# Side-chain swaps in a nanobody directed at a heavy metal transporter

An asparagine at the start of a β-strand marks the centre of this binding site, with the end of a helix on one side and the face of a sheet on the other. It belongs to a heavy metal transporter from the Terrabacteria group, possibly represented here by a single domain, and the binder is a 120-residue nanobody. All structures and outcomes below are computed, and none rests on a measurement.

Target sequence: MRKIARIENLDCAVCAAKLEKAISDIAGVNAASLNFISQRLSLDINDAEYASAVEKIHKVAKKLEPDCVIKGL

Starting nanobody: QVQLQESGGGLVQAGGSLRLSCAASGSIDSIRFTGWYRQAPGKEREQVAGIKSNGIINYADSVKGRFTISRDNDTVYLQMNSLKPEDTAVYYCAAISRVLTEYGELYFYWGQGTQVTVSS

The two are predicted to dock like this:
Amino acid sequence: MRKIARIENLDCAVCAAKLEKAISDIAGVNAASLNFISQRLSLDINDAEYASAVEKIHKVAKKLEPDCVIKGL
Amino acid sequence: QVQLQESGGGLVQAGGSLRLSCAASGSIDSIRFTGWYRQAPGKEREQVAGIKSNGIINYADSVKGRFTISRDNDTVYLQMNSLKPEDTAVYYCAAISRVLTEYGELYFYWGQGTQVTVSS
Repeated sequence: MRKIARIENLDCAVCAAKLEKAISDIAGVNAASLNFISQRLSLDINDAEYASAVEKIHKVAKKLEPDCVIKGL
Repeated sequence: QVQLQESGGGLVQAGGSLRLSCAASGSIDSIRFTGWYRQAPGKEREQVAGIKSNGIINYADSVKGRFTISRDNDTVYLQMNSLKPEDTAVYYCAAISRVLTEYGELYFYWGQGTQVTVSS
């Protein structure tokens, strides 16, 4: 399942790179790309694991960047 | 820059087996995910199985226990056992690379597809 999400309140390129890697390492996430300039998160997520993967994405984002908000999942 | 060639499709009776192959060529070092997808007539394309470059594997619920994805160098296989008429579809190999679209989105390379037909 392909998704394009937006990330708000992410103000650091190094932080964006760390968040991208953490999301990419989630088992149900086939691939992730986070564009810092456009604040877009492009995802391909396993359909069977979608709900679990989305929960983990939000959890990882909250842990690494408490002020950021991911919309469109 | 990545080319995918599927093979191994065909006609098989219910309960039978087929093994699909997806050979990758070109800039294959950039591939971070290879997957098998299928599209039956009148239905949307669905992911069947996938393998990440780090070796993590996933399956659709409808094929768990019957299908096995594996990788050997530049080739990804889908072993399909206990085939059912509902598995009839065109099967596509797809790869996601590190190369992005000009809009920063994931770039997908697709094979041409191979027909799998399961007769009852």

Numbering is sequential along each chain and follows no antibody scheme. In the starting model the asparagine, target N30, meets binder F33, Q47, K52 and N58, while the binder's CDR3 loop lies across the sheet. Each step is compared with the reference, meaning the best design so far.

## 1. K52D

In the model, K52D renders the binder far less sticky toward the target. Binder K52, in CDR2, donates hydrogen bonds to the backbone of target S24, I26 and V29 and rests against N30. Carbonyl oxygens exposed at the end of a helix suit a lysine's ammonium group. Aspartate is shorter, negative and unable to donate these bonds, which probably explains why the variant has no reliable pose. The starting design remains the reference.

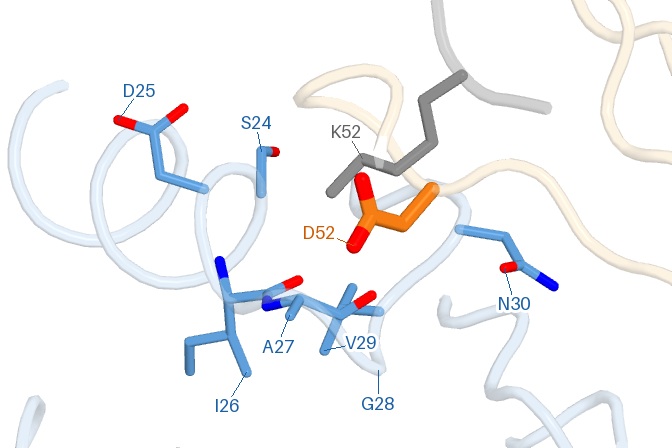
K52D laid onto the earlier pose, with the old side chain gray, the new one orange and target residues S24 to N30 blue. Dashes in these pictures mark polar contacts in a single prediction; a bond that most other predictions lack is treated as absent in the text.

## 2. L106V

Judged against the reference, L106V confers greatly diminished predicted binding. Binder L106, in CDR3, lies against target A31, S42, L43 and D44, spanning neighbouring strands. Valine is also hydrophobic, but it is shorter and branches nearer the backbone, so it may fail to reach this surface. No dependable binding geometry emerges, and leucine stays.

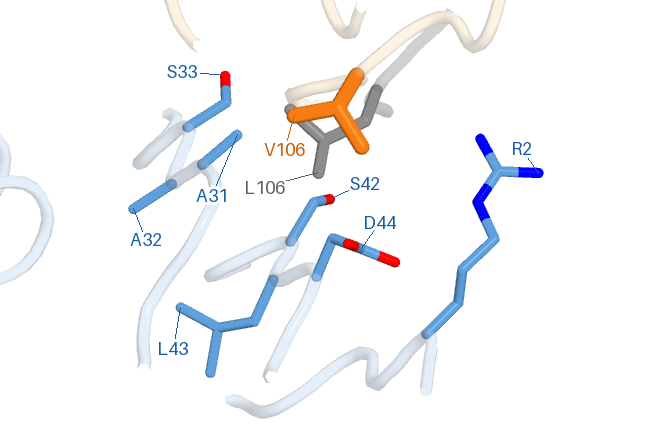
L106V with target R2, A31 to S33 and S42 to D44.

## 3. F33M+L100I+E105Q

With F33M+L100I+E105Q, binding is expected to be much looser than in the reference. Before the swaps, binder F33 in CDR1 leans on target N30, while in CDR3 L100 touches target S33 and E105 forms a salt bridge with target R40. The variant gives up an aromatic ring, a leucine's shape and a negative charge at once, and it cannot be placed with confidence. The loss cannot be assigned to any one swap, and none is kept.

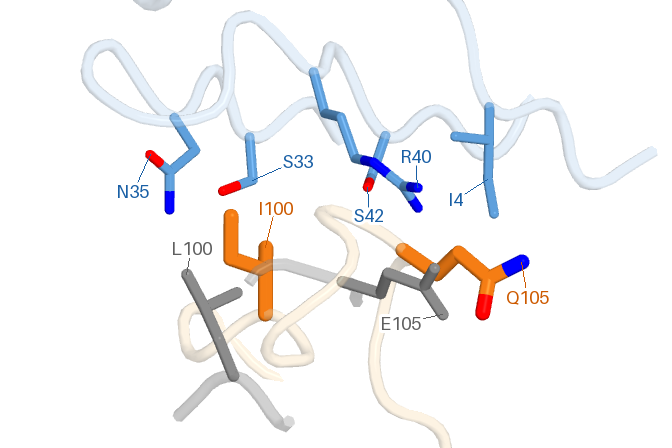
E105Q and L100I laid onto the earlier pose, near target I4, S33, N35, R40 and S42.

## 4. L106S

Between L106S and the reference, the predicted advantage lies heavily with the reference. Serine puts a small hydroxyl group where the binder's leucine covers target A31 and S42 to D44, and the model finds no convincing arrangement for the complex. As with valine, the likely cause is a loss of nonpolar bulk against the sheet. The swap is dropped.

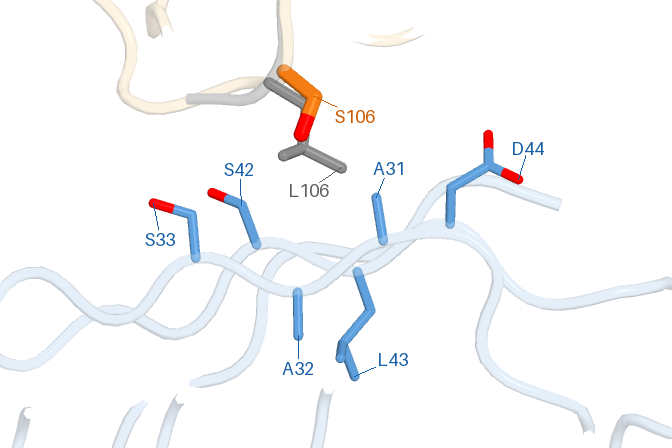
L106S beside target A31 to S33 and S42 to D44.

## 5. D29S

D29S is predicted to leave the nanobody binding much more tightly. Binder position 29, in CDR1, makes no lasting contact with the target as either aspartate or serine, and the differences appear elsewhere. Binder Q47 now rests on target N46, N54 hydrogen-bonds to target D25, and R98 forms a salt bridge with target E20. Meanwhile binder R32 lets go of target A31 and A32, and N58 loses its hydrogen bond to target N30.

Removing the charge may alter the shape of CDR1 or the seating of the nanobody, although the contacts do not establish how. The D29S design becomes the reference.

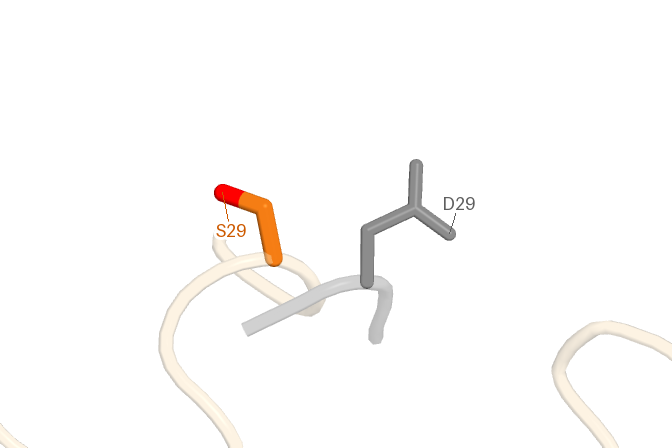
D29S, with no target residue near enough to be drawn.

## 6. F33Y

Owing to F33Y, the modelled complex weakens greatly. The binder's tyrosine still lies against target N30, as phenylalanine does, but framework residue Q47 loses its hydrogen bond to N30 and its packing against target N46. New contacts from binder K52, I56 and N58, to target V29, A27 and N30 respectively, do not compensate. The added hydroxyl plausibly disturbs a close fit around N30, and phenylalanine is retained.

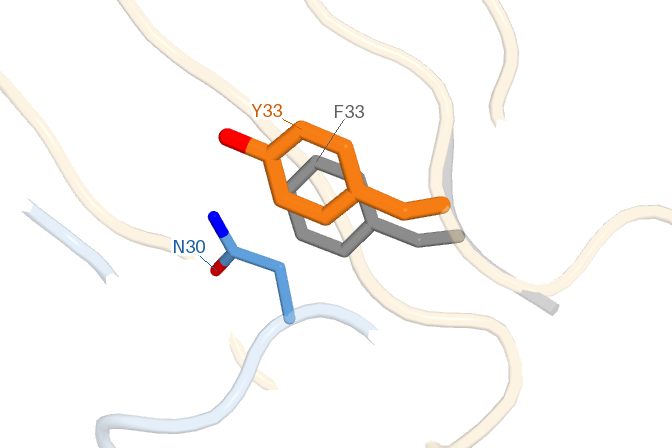
F33Y next to target N30.

## 7. G104T

G104T makes the binder less sticky toward the target in the prediction. In the reference, the backbone of binder G104 in CDR3 hydrogen-bonds to target S33, whereas threonine holds no steady contact. The bond from binder R98 to S33 also disappears, as does the packing of binder Q47 against target N46. Glycine allows backbone conformations that a β-branched residue resists, and the loop may need one to approach the strand. Glycine stays.

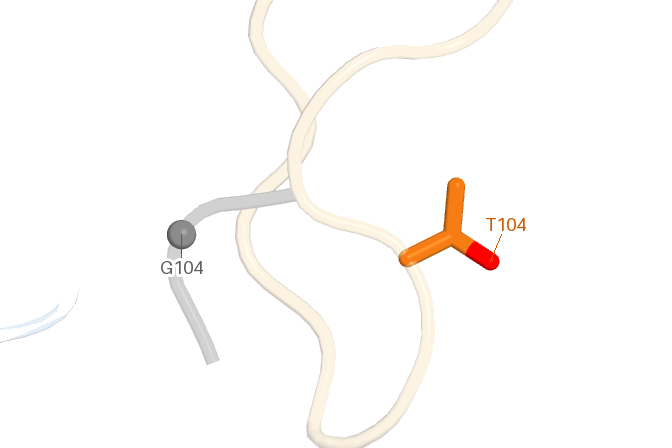
G104T, with the old binder laid onto the new pose and no target residue close enough to be drawn.

## 8. N58Y

Relative to the reference, N58Y confers diminished computed binding. Binder N58, in CDR2, only grazes target N30, N46 and E49, while tyrosine settles against N46 and E49. Binder Q47 exchanges its packing on N46 for a hydrogen bond, and binder R98 loses its bond to target S33. The ring seems to gain its own contacts at a cost to the surrounding fit, and it is not carried forward.

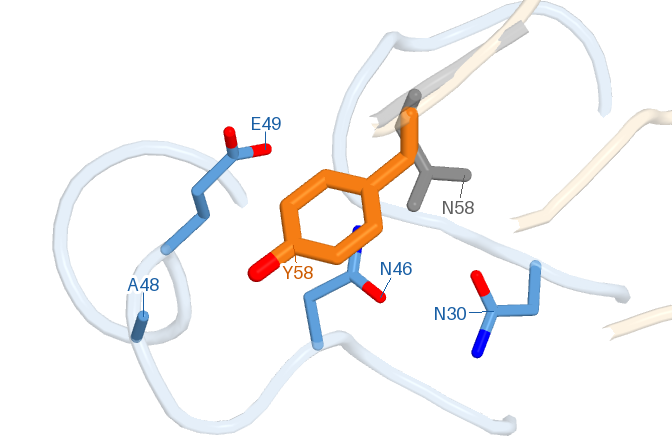
N58Y among target N30, N46, A48 and E49.

## 9. L106A

The L106A variant is expected to bind far more loosely than the reference. Binder L106 at this stage covers target A31, S33, S42 and L43, and with only a methyl group in its place no trustworthy pose is found. Alanine, valine and serine differ in polarity but are all smaller than leucine, which suggests that this patch needs the leucine's reach and volume. The reference is unchanged.

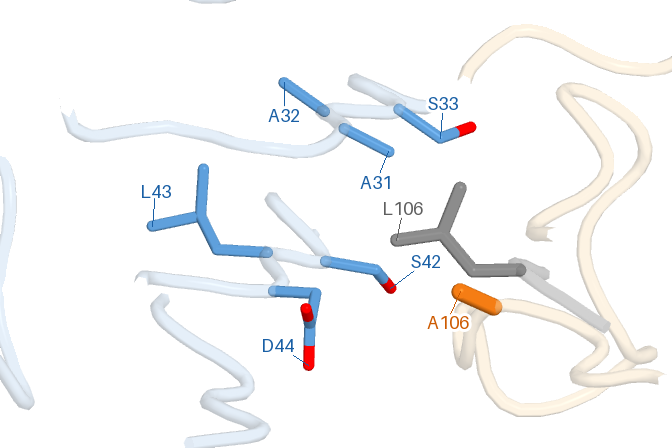
L106A laid onto the earlier pose, with target A31 to S33 and S42 to D44.

## 10. N58L

Set against N58L, the reference holds a large predicted advantage. Leucine turns the light touch of binder N58 into packing against target N46, and binder Q47 again loses its own packing there. Binder K52, I56 and E105 gain contacts with target V29, A27 and S42 respectively, to no net benefit. Taken with tyrosine, the result suggests that a bulky, largely nonpolar group competes with Q47 at this polar edge of the site. Asparagine remains.

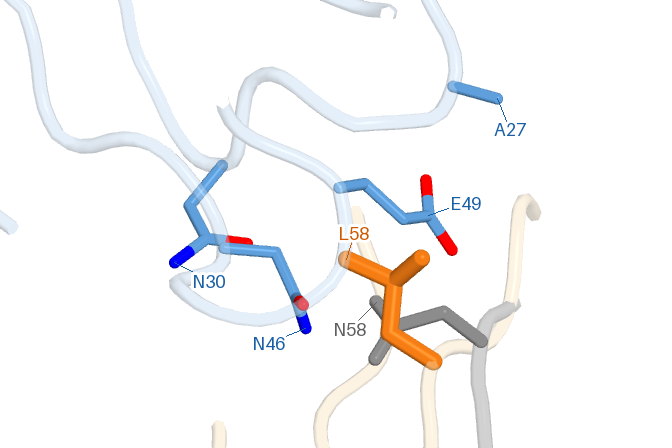
N58L with target A27, N30, N46 and E49.

## 11. F108Q

By prediction, F108Q leaves the nanobody binding more tightly. Binder F108, in CDR3, lies against target R2 and D44. Glutamine only brushes D44, but the backbone of binder L106 gains a hydrogen bond to R2. A polar amide may suit these charged neighbours better than a ring does, or may give R2 room to reach the loop. F108Q joins D29S in the reference.

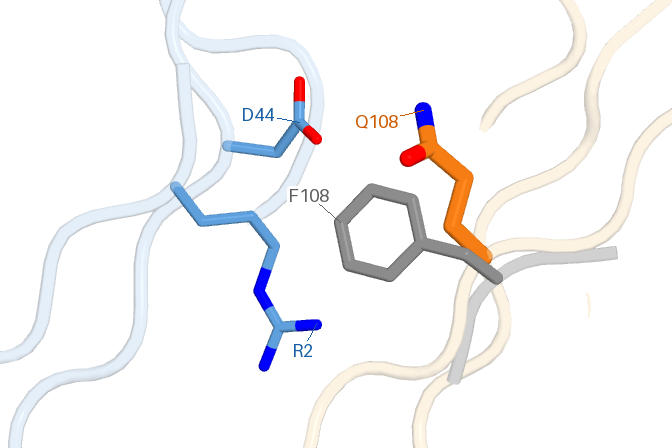
F108Q beside target R2 and D44.

## 12. F33I

As a result of F33I, the computed complex weakens sharply. The flat ring of binder F33 rests on target N30, whereas the isoleucine variant has no well-defined pose. Hydrophobic character alone appears insufficient, perhaps because a branched chain cannot offer the asparagine the same broad face. The swap is discarded.

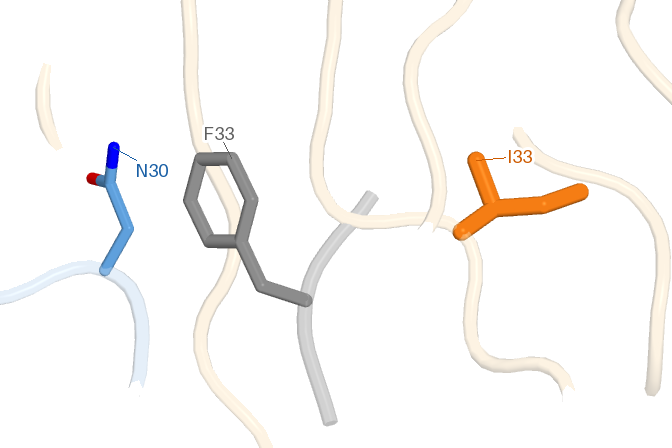
F33I laid onto the earlier pose, next to target N30.

## 13. F33L+K52L+G104S

F33L+K52L+G104S renders the modelled binder far less sticky toward the target. The swaps remove the ring that meets target N30, the ammonium group that bonds to the backbone of target S24, I26 and V29, and a glycine that here skims target S42. The variant cannot be positioned reliably. Earlier steps make each change suspect, but this one does not separate their effects, and all are set aside.

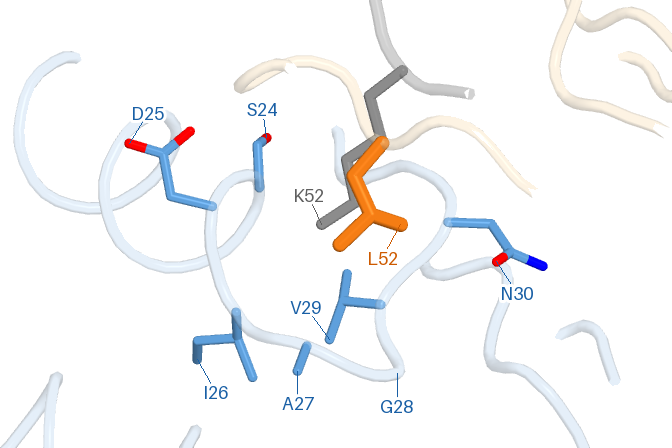
K52L laid onto the earlier pose, with target residues S24 to N30.

## 14. F33L

Compared with the reference, F33L alone confers much poorer predicted binding. Once leucine replaces the binder's ring against target N30, no credible pose remains, so this swap could by itself account for the previous result. Since isoleucine and tyrosine also fare badly, the position seems to call for an aromatic ring with no added hydroxyl. F33 is kept.

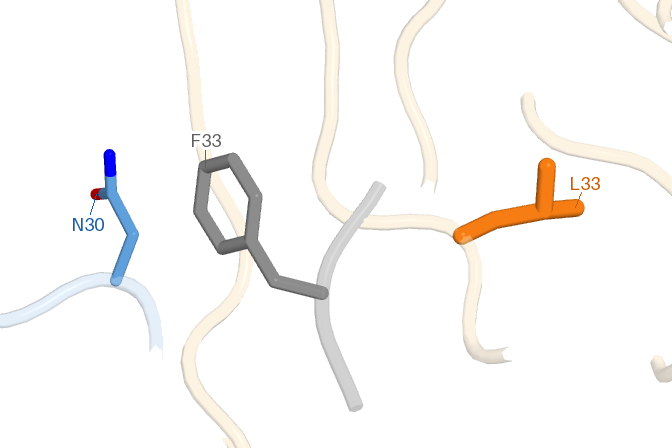
F33L laid onto the earlier pose, beside target N30.

## 15. N54R+I57T+N58G

With N54R+I57T+N58G, all in CDR2, binding is expected to be tighter than in the reference. The hydrogen bond from binder N54 to target D25 becomes a salt bridge from R54, although the arginine also sits near the like charge of target K21. Binder position 57 has no persistent contact before or after, and G58 gives up the asparagine's faint touch on target N30 and N46.

Elsewhere, binder E105 gains a salt bridge with target R2 and packs against R2 and I4. Binder K52 no longer leans on target N30, and R98 loses its links to target E20 and S33. The new charge pairs and the reduced bulk at position 58 are plausible contributors, but no swap is tested alone. All three enter the reference.

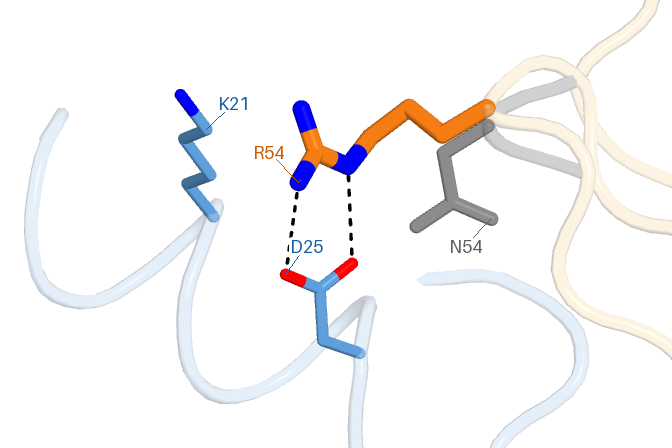
N54R with target K21 and D25.

## 16. Y103E

Y103E against the reference is roughly a tie in predicted binding. Binder position 103, in CDR3, makes only glancing contact with target I4 and R40, whether it is tyrosine or glutamate. The new negative charge forms no salt bridge with R40, possibly because the side chain faces mostly solvent. The reference keeps tyrosine.

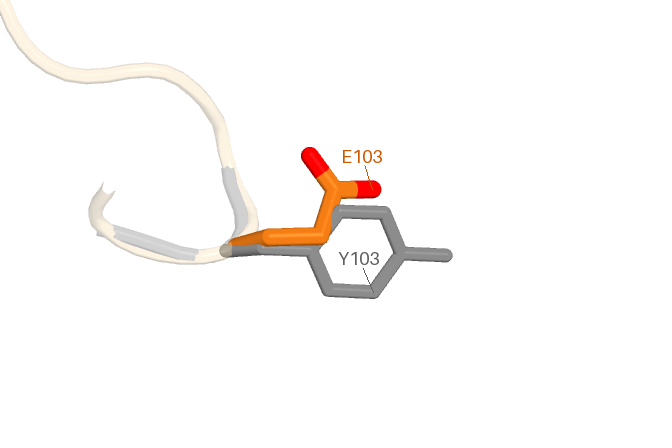
Y103E, with no target residue within drawing distance.

## 17. I56L

I56L is computed to leave the nanobody binding about as tightly as before. Binder I56, in CDR2, rests against target D25, and leucine does likewise. The two side chains have the same volume, and this contact appears indifferent to where they branch. Isoleucine is retained.

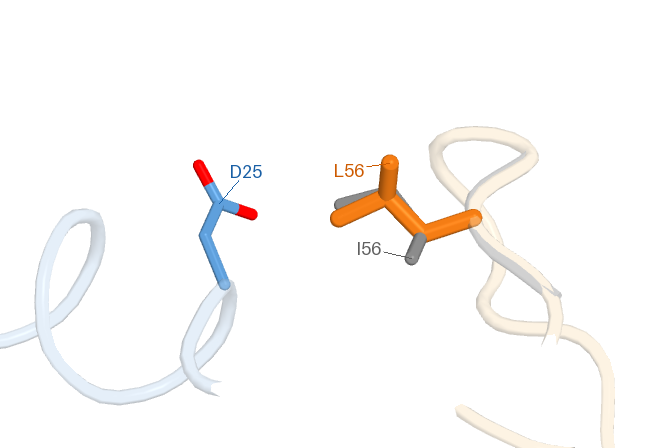
I56L beside target D25.

## What the target asks of a binder

The best design overall is D29S+N54R+I57T+N58G+F108Q. It is predicted to bind far better than the starting nanobody, and its interface is modelled with confidence.

Final nanobody: QVQLQESGGGLVQAGGSLRLSCAASGSISSIRFTGWYRQAPGKEREQVAGIKSRGITGYADSVKGRFTISRDNDTVYLQMNSLKPEDTAVYYCAAISRVLTEYGELYQYWGQGTQVTVSS

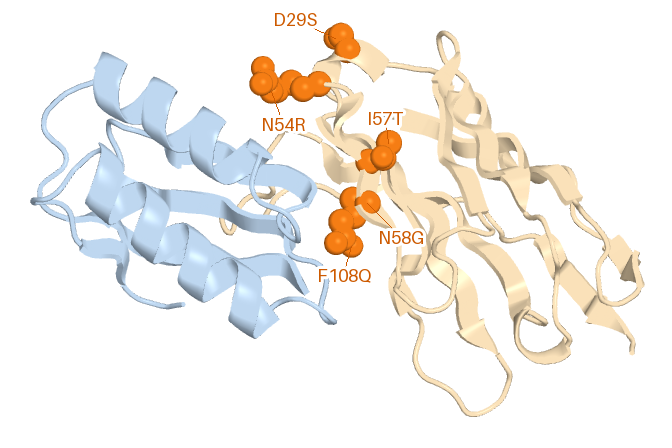
The whole final complex, with the target pale blue, the binder pale orange and the side chains that differ from the start as orange spheres.

Around target N30, the predictions favor phenylalanine at binder position 33 and lysine at 52, where it bonds to the backbone of target S24, I26 and V29. Binder Q47 accompanies them, bonding to N30 and resting on target N46. On the sheet they favor leucine at binder position 106, covering target A31, S42 and L43, and glycine at 104, whose backbone bonds to target S42 in the final model.

At the charged margins, the favored design is polar. Binder R54 pairs with target D25 and E105 with target R2, though neither contribution is isolated, and Q108 now touches R2 and hydrogen-bonds to target D44. Serine is preferred to aspartate at binder position 29 despite making no steady contact, while positions 56 and 103 tolerate the swaps tried.

The predictions argue against shrinking binder L106, replacing or hydroxylating the ring of F33, reversing the charge of K52, putting threonine at 104, or filling position 58 with a bulky side chain.